The target was the cobalamin biosynthesis protein CbiX from Chloroflexota, possibly a single domain of it: MLIGHGSLKSASGGAMIRLAARLREQGVAPVAEAGFLNYSRPTLTEAIEKCVGLGVERLFVQPYFLIDGVYVQSDLAGEIAGHVARWPGVHFVTGRSFGDHRLMSAIALERVRAVDPSLGWARKEAALLLMAHGTPDAAANAPLQRIAGQLVVTSDYCRVTVAYLDCNVPTIPAAIDDLVAQGATRLVALPYFLHKGRHVQDDLPRLLALARQRHPDMEITEAAELGYDLRLAELIAERAGEMGM

The starting design was a 93-residue minibinder: MSFENTEEFLEELDELLEEMEEDEDLRNNPQAVVMDYANFAIELSGDDDSEESEEEGMALIASLWDQSLKLKTFEEAIALIRRNAEEAVEASQ

The predicted pose of the binder on its target:
């Protein structure tokens, strides 16, 4: 079962429903459902009730999140605890967020390769910037630093940096200014987001446009966001298998 | 749900539906098609961030989800979407 935050305006609902269908089609699980904490349907409760109504004895809950932020650690855990009590005949196993799974690095690398096929090899002063949302619990960002470390190994960028839209440092503007001060002349900026919401559509392009104005000699290219990817089905299958599901 | 430019809404809707028809994953997932339409319609309504606009968006999503549960085919999802879009255009005039 896949659990995500939900959104009114981004296509996050359809992506998770398609991914659940793909897990069924590939035979990863005979029952796979999407559920949402907010805004969208089905709700977490509706998704669990459907799975239980289909006769499952074991339910693997995969958070559809990049990191184990407050929503995963508190809201999801609290709601799952209520369902554990309600359904004592069902064994619930809650997985962790996608985190630093090798397939997350592979997806990111493919998005970068689409706009820079050389992966930094052609120019020594090329840098890669992962643009993340940020979270009040700064320690929850640790997987993003590990993803950046994996990308250093798989590319020739002189620097791979994580920067944040909100809550955390460095901010995206400050990280770009620092990269220029360190000698970068080219930047690939990757939106590290699971869907194309308001931040990806509006905020990130605006920040990059302002950075181009401050640094007119800097070549700044924006990659597509992580988004929906069929490799997320493979990731979920690996995690479910590791948990004996 | 209301729209400032109903002709533009319907034109962009036609483009969306053409893209969906070419996507094999969407063609096999009528609920996903309807939910993606719901997000599209809310985005194009051009509303503000008020509690009323948020409640209207959530109500639209809930209603379309409930109607989608009995859908079995892509064509049934398109018919639902077309009916919803026509009703929204009429409500905007």
């Amino acid at each position: 079962m896949l659990i995500g935050h939900g959104s009114l305006k981004s296509a996050s609902g359809g992506a998770m429903i398609r991914l659940a269908a793909r897990l069924r089609e590939q035979g990863v699980a005979p029952v796979a459902e999407a559920g949402f904490l907010n805004y969208s349907r089905p709700t977490l409760t509706e998704a669990i009730e459907k799975c239980v109504g289909l006769g499952v004895e074991r339910l693997f809950v995969q958070p559809y999140f990049l990191i184990d932020g407050v929503y995963v650690q508190s809201d999801l855990a609290g709601e799952i605890a209520g369902h554990v009590a309600r359904w004592p005949g069902v064994h619930f196993v809650t997985g962790r967020s996608f985190g630093d799974h090798r397939l997350m690095s592979a997806i990111a690398l493919e998005r970068v390769r689409a706009v820079d096929p050389s992966l930094g090899w052609a120019r020594k002063e090329a840098a890669l910037l992962l643009m993340a949302h940020g979270t009040p619990d700064a320690a929850a960002n640790a997987p993003l630093q590990r993803i950046a470390g994996q990308l250093v190994v798989t590319s020739d960028y002189c620097r791979v940096t994580v920067a944040y839209l909100d809550c955390n440092v460095p901010t995206i503007p400050a990280a770009i200014d620092d990269l220029v001060a360190q000698g970068a002349t080219r930047l690939v900026a990757l939106p590290y987001f699971l869907h194309k919401g308001r931040h990806v559509q509006d905020d990130l392009p605006r920040l990059l446009a302002l950075a181009r104005q401050r640094h007119p000699d800097m070549e700044i290219t924006e990659a597509a966001e992580l988004g929906y990817d069929l490799r997320l089905a493979e990731l979920i299958a690996e995690r479910a298998g590791e948990m004996g599901m | 749900m209301s729209f400032e430019n109903t002709e533009e809404f319907l034109e962009e809707l036609d483009e969306l539906l053409e893209e969906m028809e070419e996507d094999e994953d969407l063609r096999n997932n009528p609920q996903a098609v309807v939910m993606d339409y719901a997000n599209f319609a809310i985005e194009l309504s051009g509303d503000d961030d008020s509690e009323e606009s948020e409640e209207e968006g959530m109500a639209l999503i809930a209603s379309l989800w409930d109607q989608s549960l009995k859908l079995k085919t892509f064509e049934e999802a398109i018919a639902l979407i077309r009916r919803n879009a026509e009703e929204a255009v009429e409500a905007s005039q």

The site on CbiX combined a helix carrying Gly14, Ile17, Arg18, Ala21 and Arg22 with two loops, one bearing Leu8 and Lys9, the other Tyr39, Ser40, Arg41 and Pro42. The starting binder met it with helices 2 and 3 and nearby loops, pairing acidic side chains with the positive charges. Nothing was measured in a lab: all structures and effects on binding were computed predictions.

Each trial mutated the best design so far, called the reference.

## Trial 1: Met20 to Phe

Changing Met20 to Phe in binder helix 1 left predicted affinity about the same. Neither side chain made lasting contact with the target, so the aromatic ring presumably had nothing to add. The starting design remained the reference.

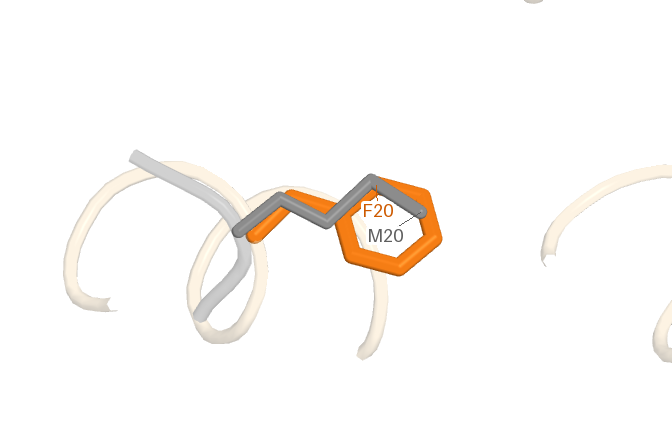
Met20 to Phe, with the old side chain gray and the new one orange; target residues, blue in close-ups, are too distant to appear here. These views use one predicted model apiece and draw its polar contacts as dashes; the description keeps to bonds found in a majority of the models.

## Trial 2: Glu54 to Asp

According to the prediction, Glu54 to Asp in helix 3 made the binder no better or worse at holding the target. Glutamate had rested against the target's Leu8 and Tyr39, while the shorter aspartate reached only Leu8. Binder Ala62 picked up contact with target Arg41, perhaps compensating. The mutation was not kept.

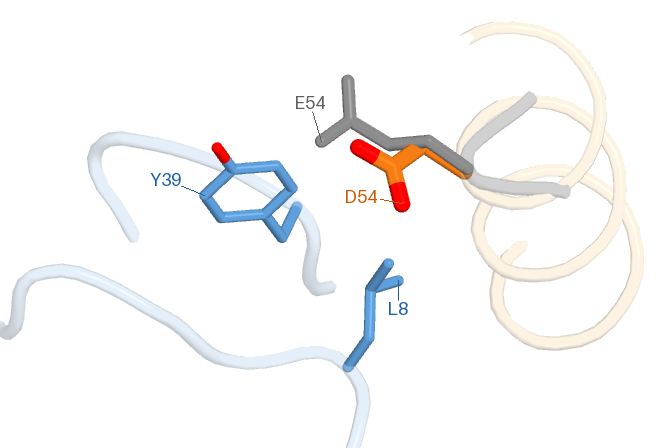
Glu54 to Asp, beside target Leu8 and Tyr39.

## Trial 3: Asp25 to Lys, Gln31 to Arg

Versus the reference, the variant with Asp25 to Lys and Gln31 to Arg was predicted to be a far weaker binder. The binder's loop residue Asp25 had formed a salt bridge with target Arg22, while Gln31 in helix 2 only grazed target Ile17. The variant could not be placed reliably on the target and was dropped. Added positive charge near an arginine-rich surface suggested repulsion, though neither mutation was isolated.

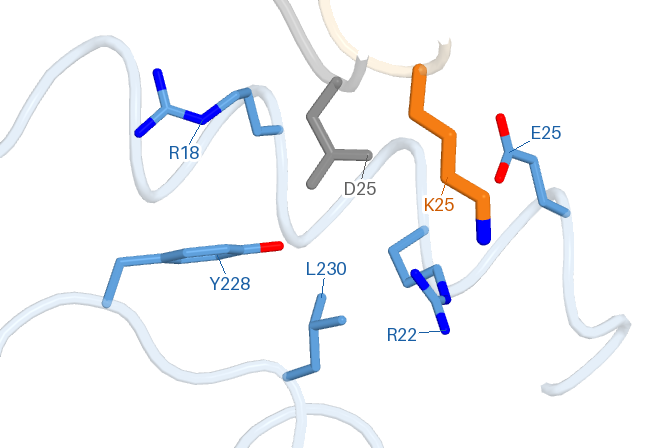
Asp25 to Lys, with target residues including Arg18, Arg22 and Tyr228.

## Trial 4: Asn29 to Ser, Met58 to Arg

Bearing Asn29 to Ser in a loop and Met58 to Arg in helix 3, the binder was expected to bind with about unchanged strength. Serine touched target Arg18 as asparagine had. Arginine preserved methionine's contact with target Tyr39 and added a hydrogen bond to target Asn38, but the pair brought no net benefit and was left behind.

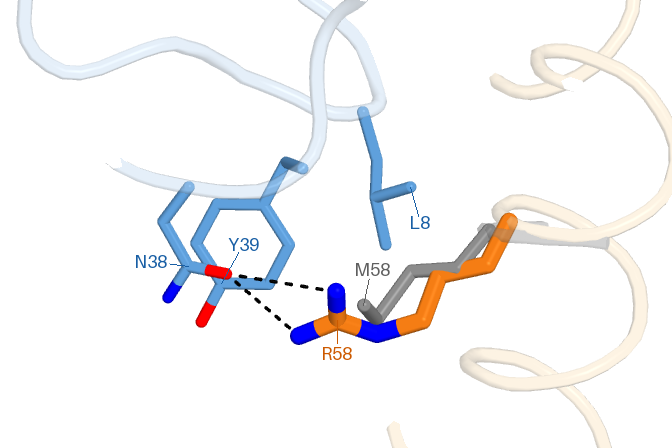
Met58 to Arg, near target Leu8, Asn38 and Tyr39.

## Trial 5: Gly57 to Tyr, Ile61 to Glu

With Gly57 to Tyr and Ile61 to Glu in place in helix 3, predicted binding fell. Glycine had just brushed target Leu8, while isoleucine nestled against target Leu8, Ser40 and Arg41. The variant's binding geometry was uncertain. A bulky ring may have crowded the interface, or a charge may have spoiled a hydrophobic contact. Neither mutation was kept.

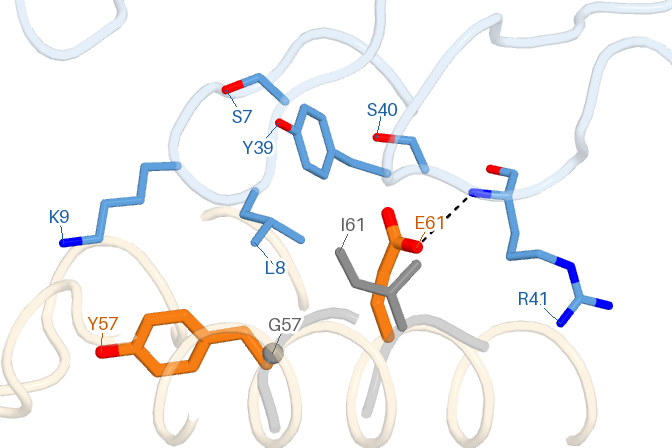
Gly57 to Tyr and Ile61 to Glu, with target residues including Leu8, Tyr39, Ser40 and Arg41.

## Trial 6: Asp25 to Ile, Ile42 to Pro

The computed verdict was that Asp25 to Ile with Ile42 to Pro weakened binding. No dependable arrangement of the complex emerged. Isoleucine could not make the salt bridge to target Arg22, and proline may have distorted helix 2 where binder Ile42 had leaned on target Leu8 and Lys9. Either could explain the loss, and the reference stood.

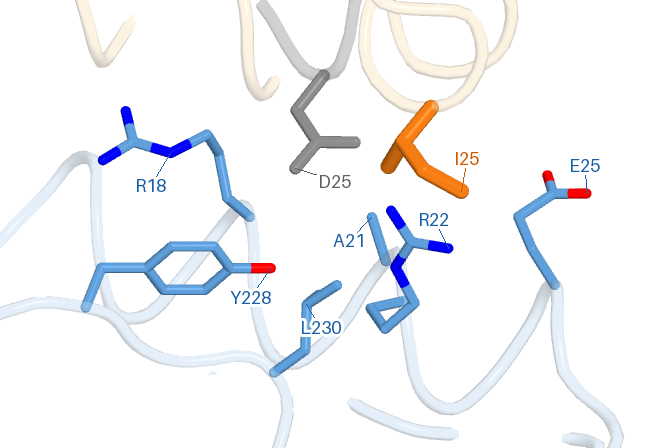
Asp25 to Ile, with target residues including Arg18, Ala21 and Arg22.

## Trial 7: Leu26 to Tyr, Glu43 to Asp

Combining Leu26 to Tyr in a loop with Glu43 to Asp in helix 2 gave a gain in predicted affinity. Tyrosine retained leucine's packing against target Arg18 and added a hydrogen bond to it. Aspartate, like glutamate, lay against target Lys9. Elsewhere, binder Asp36 gained contact with target Ala11, and binder Asn39 with target Leu8. The new hydrogen bond was a plausible cause, but the credit belonged to the pair, and both entered the reference.

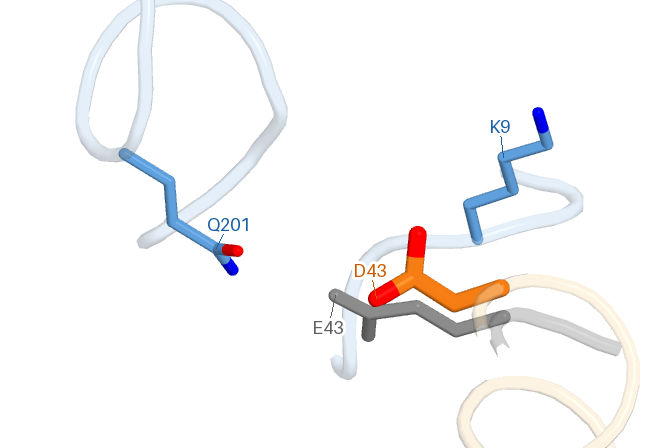
Glu43 to Asp, beside target Lys9 and Gln201.

## Trial 8: Asp25 to His

According to the prediction, Asp25 to His made the binder worse at holding the target. Aspartate had touched target Arg18 and formed a salt bridge with Arg22. Histidine touched and hydrogen-bonded to Arg22 without the charge pairing, and the binder also lost packing at Asn29, Asp36 and Asn39. This suggested that the negative charge mattered, consistent with the earlier lysine and isoleucine variants. Asp25 stayed.

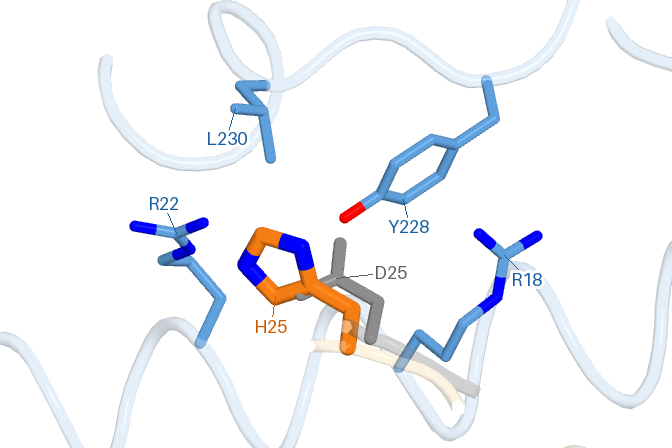
Asp25 to His, near target Arg18, Arg22, Tyr228 and Leu230.

## Trial 9: Ile42 to Val

Versus the reference, the Ile42 to Val variant was modelled as a roughly equal binder. The smaller side chain held on to target Leu8 but let go of Lys9, while binder Ala62 gained contact with target Arg41. A shorter hydrophobic residue apparently sufficed here, but the reference did not change.

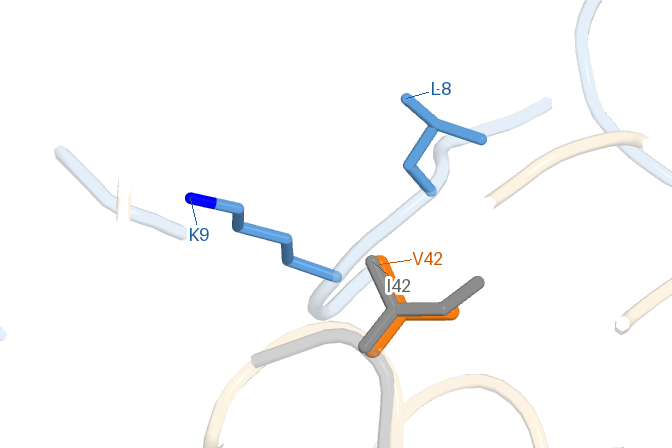
Ile42 to Val, beside target Leu8 and Lys9.

## Trial 10: Asn29 to Val

Bearing Asn29 to Val, the binder was predicted to bind more strongly. Asparagine had lain against target Arg18, whereas valine settled on Ile17 and Ala21, a nonpolar patch of the same helix. That hydrophobic match probably outweighed the lost packing between binder Asp25 and target Arg18. Val29 was carried forward.

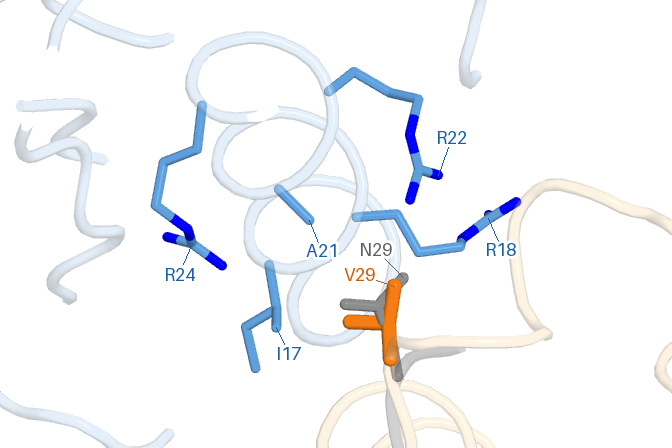
Asn29 to Val, with target residues including Ile17, Arg18 and Ala21.

## Trial 11: Ala62 to Leu

With Ala62 to Leu in place in helix 3, computed binding fell. Alanine had scarcely reached target Arg41, and leucine pressed against it. Although binder Asp36 and Met58 gained contacts, binder Asp66 lost its salt bridge to Arg41, and binder Ile61 came away from target Leu8. The extra bulk seemed to displace more useful interactions, and alanine was retained.

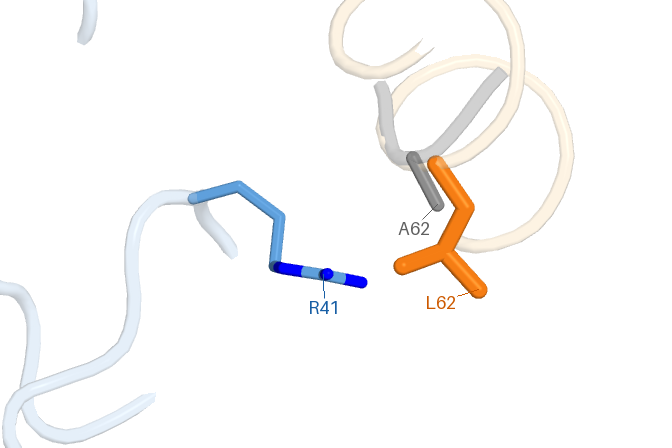
Ala62 to Leu, next to target Arg41.

## Trial 12: Met35 to Val, Asp66 to Ala

The prediction was that Met35 to Val with Asp66 to Ala weakened binding. In helix 2, valine kept methionine's contact with target Ile17 and also touched Gly13. In helix 3, alanine gave up the salt bridge to target Arg41, and new packing by binder Asp25 and Ala62 did not rescue the variant. The missing bridge was a likely cost, though valine may have contributed. Both mutations were discarded.

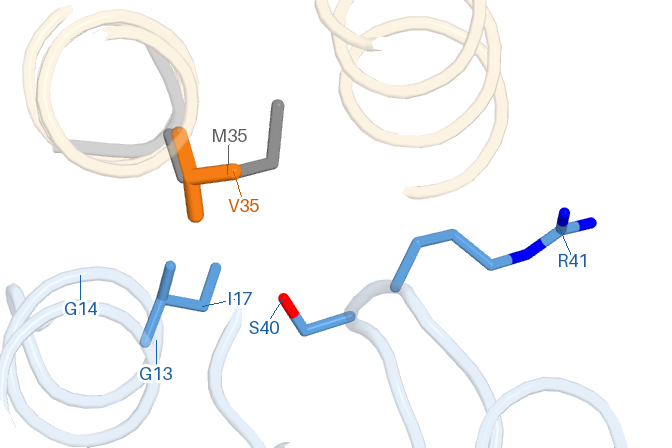
Met35 to Val, with target residues including Gly13, Ile17 and Ser40.

## Trial 13: Asn39 to Val, Glu54 to Ile

Pairing Asn39 to Val in helix 2 with Glu54 to Ile in helix 3 produced a gain in predicted affinity. Asparagine had hydrogen-bonded to the backbone of target Ser7 and Leu8 and packed along Lys9 to Ala11, while valine only skimmed Ala11 and Gly13. Isoleucine traded glutamate's contact with target Leu8 for target Tyr39, a suitable partner for a hydrophobic side chain.

Elsewhere, binder Ile42, Asp43 and Ile61 lost packing against target Leu8 or Lys9. However, binder Asp47 gained a salt bridge and a backbone hydrogen bond to target Arg198, and binder Asp49 formed a salt bridge with target Lys9. This rearrangement may explain the gain, which could not be assigned to either mutation alone. Both joined the reference.

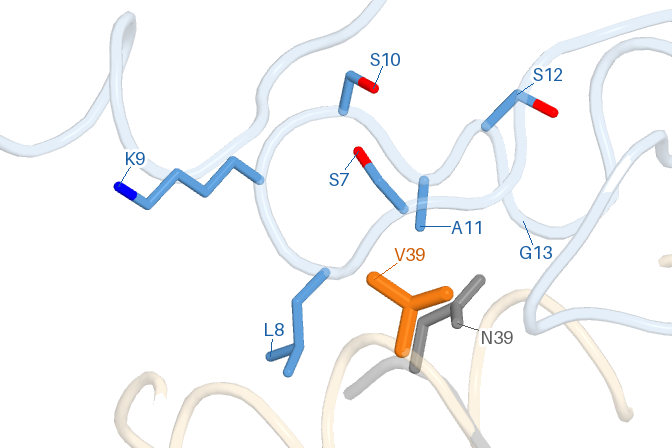
Asn39 to Val, alongside target Ser7 through Gly13.

## Trial 14: Met35 to His

According to the prediction, Met35 to His made the binder far worse at holding the target. Histidine still touched target Ile17, adding contact with Gly13 and a hydrogen bond to Ser40. Binder Asp36 and Val39 also gained packing, but binder Asp47 lost its salt bridge to target Arg198. The contacts did not readily explain so large a drop; perhaps a rigid, polar ring fitted poorly where flexible methionine had sat. Met35 stayed.

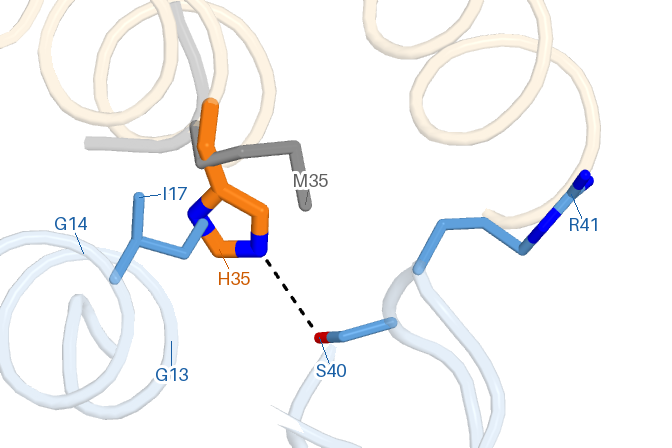
Met35 to His, with target residues including Gly13, Ile17 and Ser40.

## Trial 15: Val29 to Gln

Versus the reference, the Val29 to Gln variant was predicted to be a much weaker binder. Glutamine kept contact with target Ala21 but exchanged Ile17 for Arg18, and binder Asp23 lost its salt bridge to that arginine. The longer, polar side chain probably both spoiled the hydrophobic fit and disturbed the neighbouring charge pair. Valine was retained.

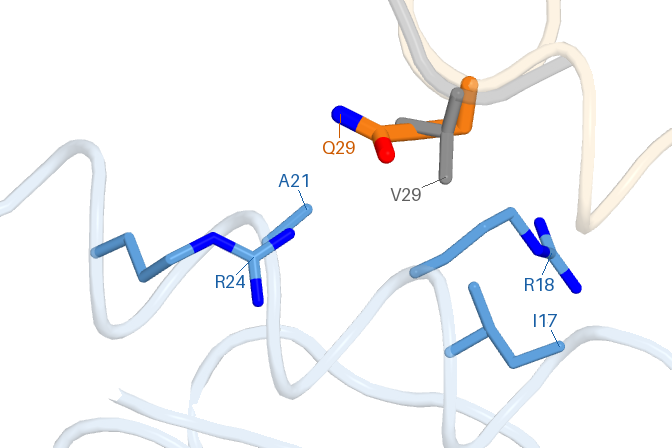
Val29 to Gln, near target Ile17, Arg18, Ala21 and Arg24.

## The final design

The best design came from trial 13 and was predicted to bind far better than the start. It carried Leu26 to Tyr, Asn29 to Val, Asn39 to Val, Glu43 to Asp and Glu54 to Ile.

Its sequence was: MSFENTEEFLEELDELLEEMEEDEDYRNVPQAVVMDYAVFAIDLSGDDDSEESIEEGMALIASLWDQSLKLKTFEEAIALIRRNAEEAVEASQ

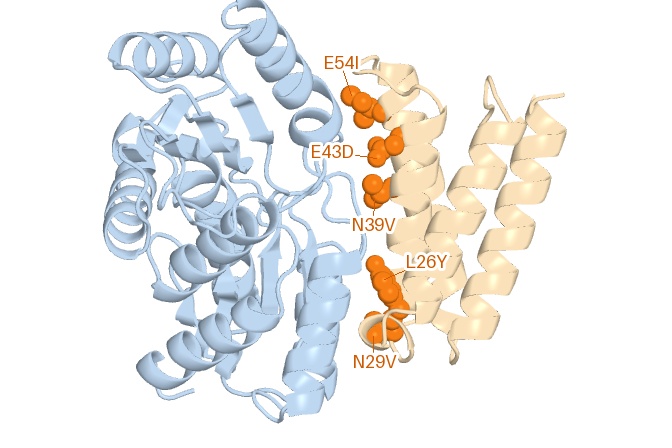
The whole final complex, with the target pale blue, the binder pale orange and side chains that differ from the start as orange spheres.

The predictions favored acidic binder residues facing the target's positive charges. In the confidently modelled final complex, Asp23 paired with target Arg18, Asp25 with target Arg22, Asp47 with target Arg198, Asp49 with target Lys9 and Arg198, and Asp66 with target Arg41. Binder Asp36 and Asp43 added hydrogen bonds to the target's Gly14 backbone and Gln201, respectively.

They also favored nonpolar packing around target Ile17, supplied by binder Val29, Ala32, Met35 and Trp65, and around target Tyr39, supplied by binder Ile54, Met58 and Ile61. Single mutations made the clearest case for a compact hydrophobic residue at binder position 29, an acid at 25, methionine over histidine at 35 and a small side chain at 62. The binder's Tyr26, Val39, Asp43 and Ile54 were supported only in pairs.

The changes to avoid, by these predictions, were removing acids that faced target arginines, putting larger polar groups against target Ile17 and crowding target Arg41. Extra contacts were no guarantee of stronger predicted binding, especially when a salt bridge was lost along the way.